The target was the DUF4176 domain-containing protein from Allobaculum stercoricanis, or possibly one domain of it.

Target sequence: MKDFLPLGTIVTLKGGSKRVMIVGRLQQETNNQMIYDYSAVCWPEGMIDSKQVYLFNHEDLAMIWFIGYQDQEEFEVRASLERECSKLNRQSTSL

Starting nanobody binder, numbered sequentially along the chain: QVQLQESGGGLVQAGGSLRLSCAASGHTFSDYTMGWFRQAPGKEREFVGAIRPSDGSTSYADSVKDRFTISRDNAKNTVYLEMNNLKPEDTAVYYCAASDIGPRNLRPESNVQYWGQGTQVTVSS

Backbone model:
């Protein structure tokens, strides 16, 4: 939950064999109110269909193939995401 | 590179049974979670059930649990949906779905990579 992976990270997921690249974090699925830790596109194809992203959570990860670029700007965004994640967990509990 | 084609839809009386088939082409069938969604007129498409590639474990929507059974035949590259004790509310277009990306048994729907064209199931009262 807490240690978000940086954008550009390439992973495979439990129960899957296709590599995907993380392009978003704390993403809401458009058809419901569920919020996911990550959105990703297929590796190496990228976003073939302009609306096709895949949604999953940190616990769904099986293998990390490449960790994306990290610098001070990324660390600051990551800290903001962790704070927002804490707020959502508190809100989820009150429902 | 997966093409999915459903068959076996039709008209059936309430309480009856129907078996849908979905033939997959492409050499990666055994790596895919396969499953079924359905869309009734004027409603959003909803998950029906899925079957995993590795251990063949299944999951189902609550509305169809204990009535519907998903199975797969890797030798024939085919997944099946056996529907029993059908009700008028089961009337919908049924879609075959596939993904090799992984978890949550094809949920959310955006994780589906490949769709079939659909087959109509109509349950008359």
């Amino acid at each position: 939950m807490k240690d978000f992976l940086p954008l550009g990270t390439i992973v495979t997921l439990k129960g899957g064999s296709k590599r995907v690249m993380i392009v978003g974090r704390l993403q809401q699925e458009t058809n419901n109110q569920m919020i996911y830790d990550y959105s990703a596109v297929c590796w190496p194809e990228g976003m073939i269909d302009s609306k096709q992203v895949y949604l999953f959570n940190h616990e769904d990860l099986a293998m990390i193939w490449f960790i994306g670029y990290q610098d001070q700007e990324e660390f600051e965004v990551r800290a903001s995401l962790e704070r927002e994640c804490s707020k959502l967990n508190r809100q989820s509990t009150s429902l | 590179q997966v093409q999915l084609q459903e068959s076996g839809g039709g008209l059936v009386q309430a309480g009856g049974s129907l078996r849908l088939s979905c033939a997959a082409s492409g050499h990666t069938f055994s790596d895919y979670t396969m499953g079924w969604f359905r869309q009734a007129p004027g409603k959003e498409r909803e998950f029906v059930g899925a079957i995993r590639p590795s251990d063949g474990s299944t999951s189902y929507a609550d509305s169809v649990k204990d009535r519907f059974t998903i199975s797969r035949d890797n030798a024939k590259n085919t997944v099946y949906l056996e529907m029993n004790n059908l009700k008028p509310e089961d009337t919908a277009v049924y879609y075959c779905a596939a993904s090799d990306i992984g978890p949550r048994n094809l949920r959310p729907e955006s994780n589906v990579q490949y769709w079939g064209q659909g087959t109509q199931v109509t349950v008359s009262s």

All structures and effects on binding described here were computed predictions, not laboratory measurements.

Round 1 introduced Y32P+R52K+R104S into the binder's CDR1, CDR2 and CDR3, respectively. The starting design could not be placed reliably on the target, so the original residues had no assignable contacts. The variant was predicted to bind more tightly and became the best design so far. S104 lay against target G15, while P32 and K52 made no consistent contact. A small serine may have let CDR3 approach this target loop, although the replacements were not separated.

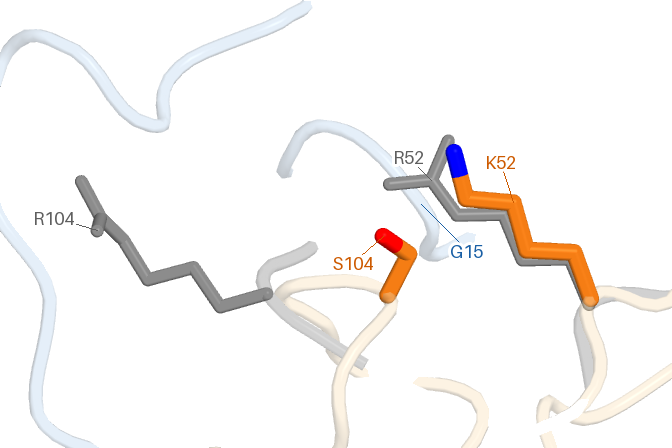
R104S and R52K near target G15, with the old binder laid onto the new pose, old side chains in gray, new ones in orange and target residues in blue. These views use one predicted model apiece and draw its polar contacts as dashes; the discussion ignores those that don't recur across predictions.

Round 2 tested S104Y+S110W+N111W in CDR3. Besides the contact of S104 with target G15, the backbone of S110 had hydrogen-bonded to target Q52, and N111 had rested on target Y54 while bonding to the L55 backbone. Against the best design so far, the variant was at a large disadvantage in predicted binding. It had no reliable placement, perhaps because bulky aromatics crowded sites suited to small polar residues.

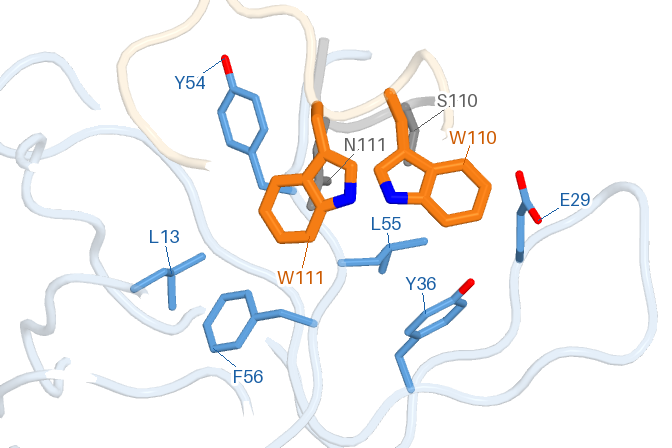
S110W and N111W, with target Y36, Y54, L55 and F56.

Round 3 made D100W+S104R+P108S in CDR3. The backbone of D100 had paired with that of target S17 and K18, S104 had met target G15, and P108 had leaned on target Y36. The combination was predicted to make the nanobody bind less well. Its position became uncertain, leaving the cause open, though serine would offer the tyrosine less nonpolar surface than proline did.

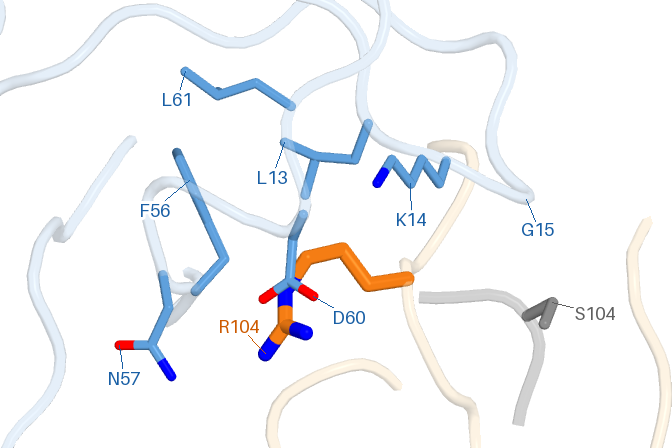
S104R near target K14, G15 and D60, with the variant laid onto the earlier design's pose.

Round 4 examined I101V+P103K+S110Y, also in CDR3. I101 had nestled against target K18, V20 and Y54, P103 had grazed target K14 and D60, and S110 had bonded through its backbone to target Q52. The computed effect on binding was detrimental. No dependable binding geometry emerged. The shorter valine may have underfilled a largely nonpolar patch, but either accompanying replacement could have been responsible.

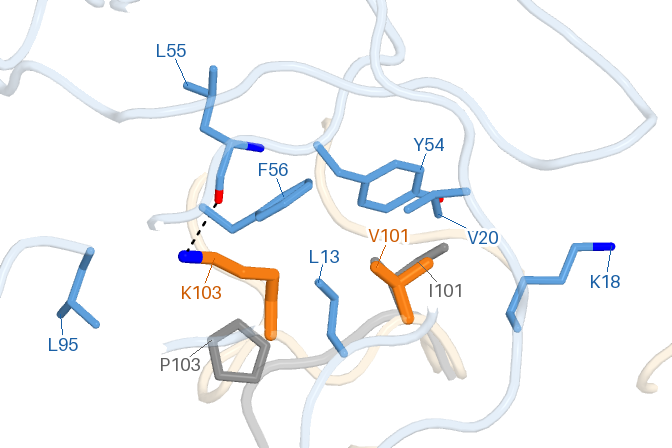
I101V and P103K, with target K18, V20, Y54 and F56.

Round 5 made the single CDR1 replacement T33P, where threonine had only brushed target G15. Taken alone, T33P was predicted to tighten binding, and it was carried forward. Proline sat more fully against G15, and binder S104 gained backbone and side-chain hydrogen bonds to the backbone of target K14, while binder Q113 left target Y54. The benefit may therefore have come partly from a better seating of CDR3.

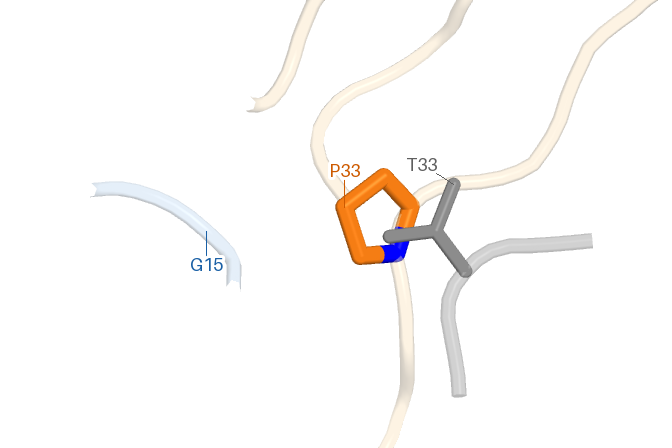
T33P beside target G15.

Round 6 applied D100W+S104R+P108S to this updated binder. D100 had still paired with the backbone of target S17 and K18, S104 had bonded to the K14 backbone, and P108 had contacted target E29, Y36 and L55. In modelled binding, the advantage lay heavily with the best design so far. The variant again lacked a credible placement. The larger penalty this time possibly reflected the fuller contacts that S104 and P108 had to lose.

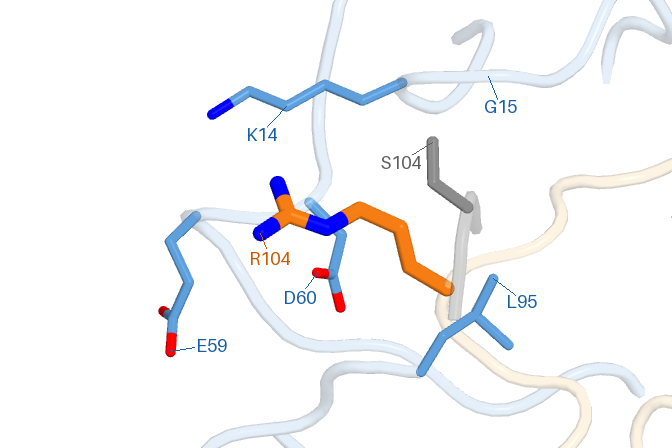
S104R, with target K14, G15, E59 and D60.

Round 7 combined P32M in CDR1 with R107T+N111S in CDR3. P32 had made no lasting contact, R107 had skimmed target L55, and N111 had engaged target Y54 and the L55 backbone. The set was expected to make the nanobody bind much worse, and it yielded no well-defined complex. Serine may have been too short to reproduce the asparagine's hydrogen bond, although a change in loop shape from losing P32 was also possible.

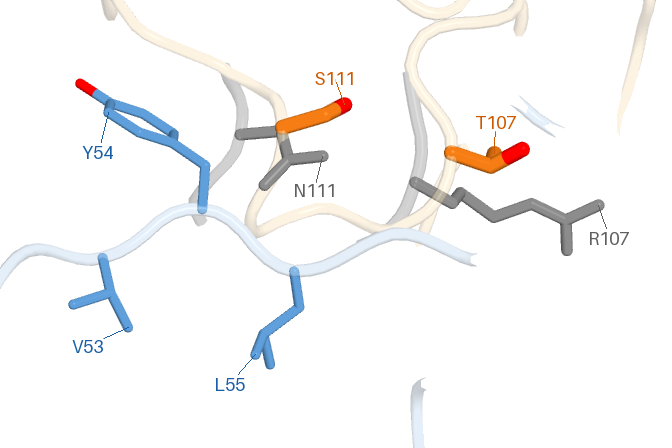
N111S and R107T, with target V53, Y54 and L55.

Round 8 tested K52R+L106F, in CDR2 and CDR3, where neither original residue had consistently reached the target. The predicted effect on binding was unfavorable. R52 just reached target G15 and F106 made no regular contact, while the hydrogen bonds from the binder S104 side chain to target K14 and from binder S110 to target Q52 disappeared. These losses suggested an indirect disturbance of CDR3.

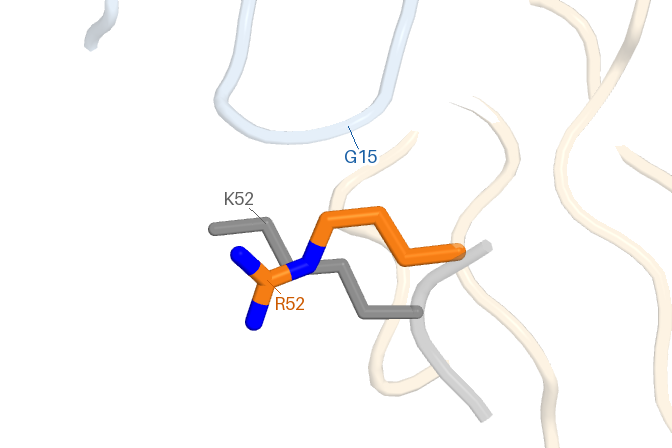
K52R beside target G15.

Round 9 introduced S104W+S110T+N111S into CDR3. The original residues had hydrogen-bonded to target K14, Q52 and L55, respectively, with N111 also lying on Y54. The variant was predicted to bind far less tightly than the best design so far. It could not be positioned with confidence. Tryptophan plausibly obstructed the close approach to the K14 backbone, but the replacements at 110 and 111 could also have contributed.

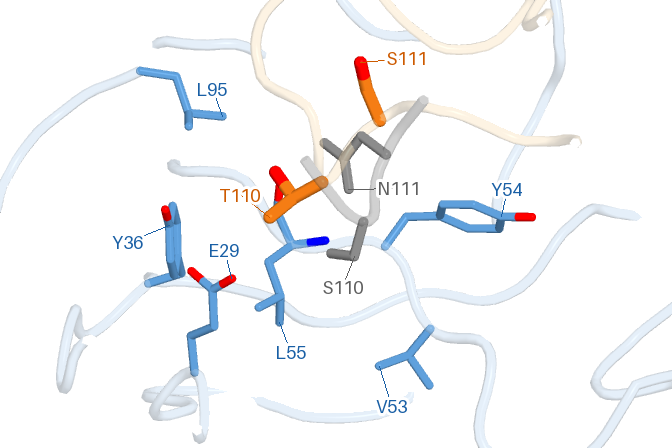
S110T and N111S, with target Y36, V53, Y54 and L55.

Round 10 made S30Y in CDR1, where serine had lightly touched target S17. The comparison of computed binding favored the best design so far. Tyrosine made fuller contact with S17, but the binder S104 side chain lost its bond to the backbone of target K14. Extra contact at the edge apparently did not compensate for disturbing a more central interaction.

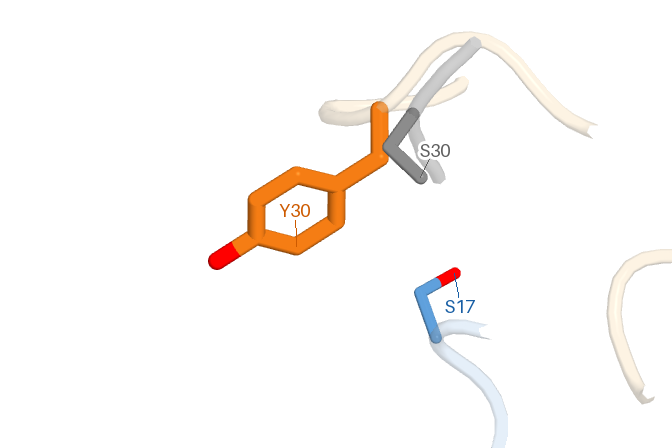
S30Y beside target S17.

Round 11 combined P33T+K52R+R107G, spanning all three CDRs and restoring the starting residues at 33 and 52. P33 had rested on target G15, K52 had made no stable contact, and R107 had grazed target L55. The combination was predicted to make the nanobody bind better, and all of it was retained. T33 and binder S104 both gained hydrogen bonds to the G15 backbone, R52 brushed G15, and G107 had no persistent contact. Glycine may have let CDR3 settle differently, but it was not tested alone. Since proline had been preferred in round 5, the value of threonine at 33 may have depended on its surroundings.

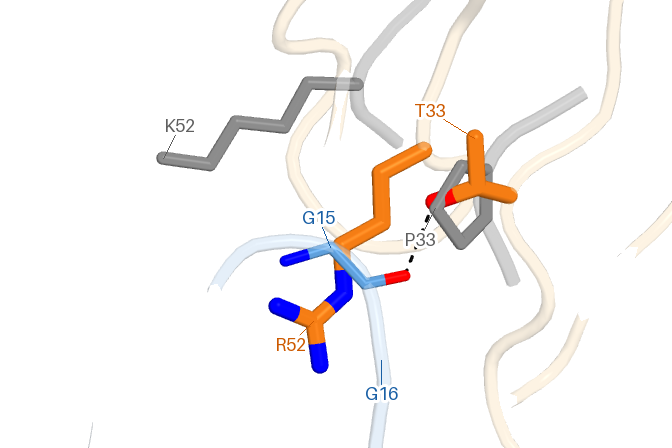
P33T and K52R, with target G15 and G16.

Round 12 tested S104R alone in CDR3. Serine had bonded to the backbone of target K14 through its own backbone, and to that of K14 and G15 through its side chain. The modelled effect on binding was strongly detrimental. Arginine lay against K14 but kept none of those bonds. This isolated replacement suggested that the site needed a short hydroxyl side chain, consistent with the earlier arginine, tyrosine and tryptophan variants.

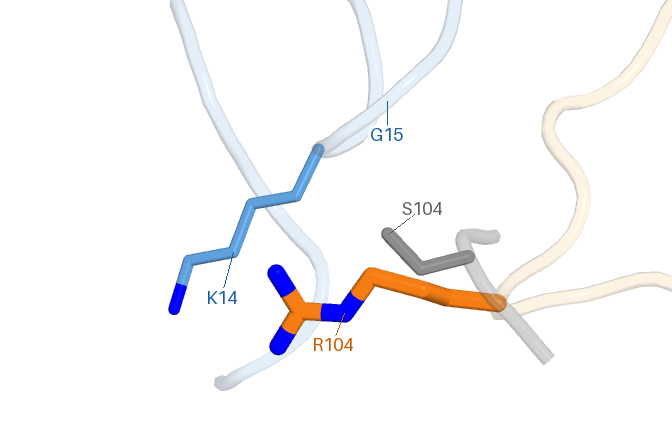
S104R, with target K14 and G15.

Round 13 made R52A+P53Y in CDR2. R52 had only skirted target G15, and P53 had formed no consistent contact. The variant was predicted to bind more tightly and became the best design so far. A52 remained marginal and Y53 had no regular contact, but binder T33 gained a backbone-to-backbone hydrogen bond with G15. The pair may have let CDR1 sit closer to the target, although their own contacts did not explain the gain.

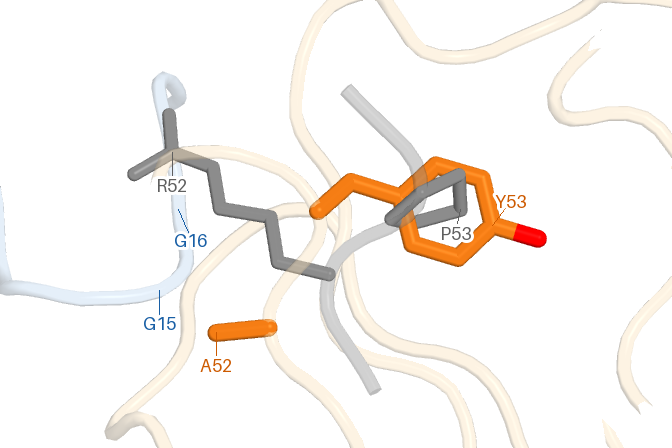
R52A and P53Y, with target G15 and G16.

Round 14 tested P103D in CDR3, where proline now lay against target F56 and D60. Predicted binding favored the best design so far by a wide margin. The binder shifted, with D103 pairing with the backbone of target K14 and contacting G15. Binder E109, S110 and Q113 gained contacts with target E29, V53 and Y54, respectively, but binder T33 lost its bonds to G15 and D100 its bond to S17. A carboxylate was probably ill suited to a site between an aromatic ring and another acid.

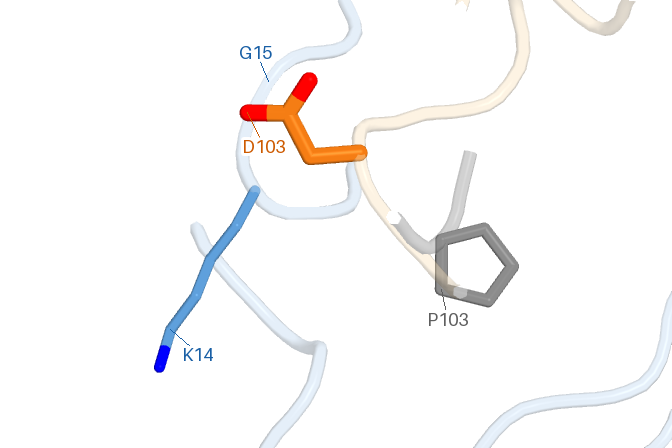
P103D near target K14 and G15, with the old binder laid onto the new pose.

Round 15 combined D31S in CDR1 with I101V+S110W in CDR3. D31 had lightly touched target G15, G16 and S17, I101 had covered target K18, V20 and Y54, and the S110 backbone had bonded to target Q52. The set was predicted to make the nanobody bind much worse. No trustworthy placement was found. As in round 4, valine at 101 accompanied an aromatic at 110, so lost nonpolar contact could not be distinguished from crowding.

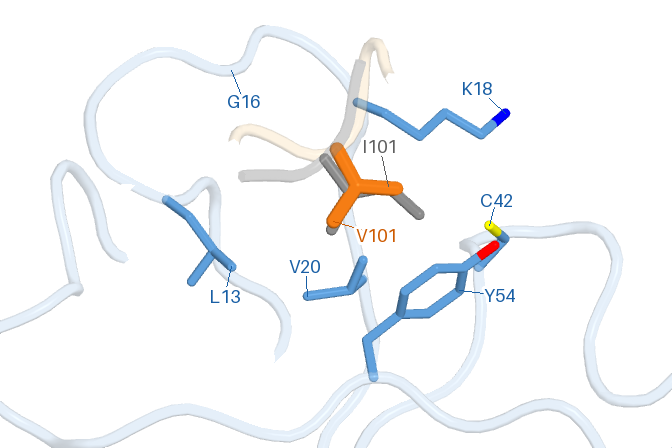
I101V, with target L13, K18, V20 and Y54.

Round 16 made P103L in CDR3, again replacing the proline that met target F56 and D60. The computed effect on binding was markedly unfavorable. Leucine contacted target L13 instead and binder Q113 reached target Y54, but the bonds from binder T33 to G15 and from D100 to S17 were lost. Because a nonpolar residue and an acidic one caused these same losses, proline's compact ring and backbone constraint probably mattered more than hydrophobicity alone.

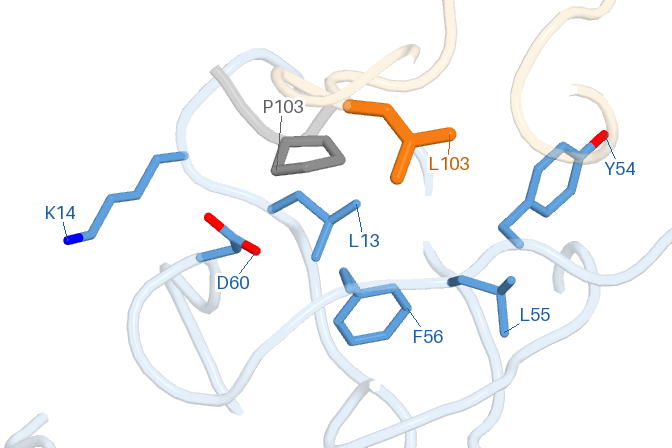
P103L, with target L13, K14, F56 and D60.

The best design overall came from round 13 and differed from the start by Y32P+R52A+P53Y+R104S+R107G. It had a confidently modelled interface and was predicted to bind far better than the starting nanobody.

Final sequence: QVQLQESGGGLVQAGGSLRLSCAASGHTFSDPTMGWFRQAPGKEREFVGAIAYSDGSTSYADSVKDRFTISRDNAKNTVYLEMNNLKPEDTAVYYCAASDIGPSNLGPESNVQYWGQGTQVTVSS

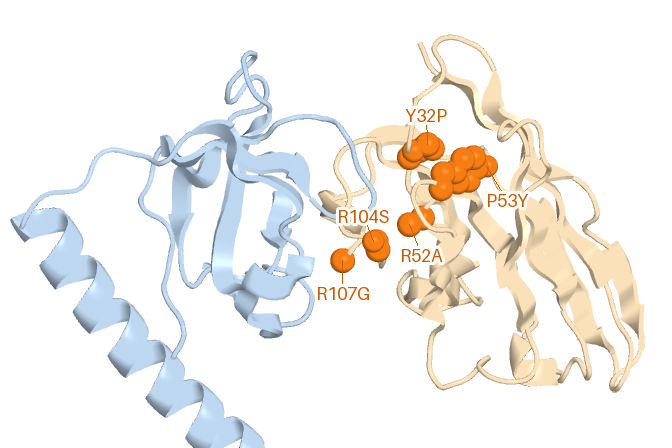
The final complex, with the target in pale blue, the binder in pale orange and side chains differing from the start as orange spheres.

The predictions favored a binder that gripped the exposed backbone of the target's K14 to K18 loop, mainly through CDR3. Binder S104 bonded to K14 and G15, T33 bonded to G15, and the D100 backbone paired with S17 and K18. A small hydroxyl side chain suited 104, and threonine suited 33 in the final context.

Nonpolar contact came from binder I101 on target K18, V20 and Y54, P103 on F56 and D60, and P108 on E29, Y36 and L55. Small polar residues completed the interface, with the binder S110 backbone bonding to target Q52, and N111 engaging Y54 and the L55 backbone. Support was most direct for serine at 104 and proline at 103, since 100, 101, 108, 110 and 111 were changed only in combinations.

The predictions disfavored bulky residues at 104, replacement of P103 and, less certainly, aromatics at 100, 110 and 111 or shorter side chains at 101 and 111. New contacts elsewhere, such as that of tyrosine at 30, did not pay when they came at the expense of hydrogen bonds to the target loop.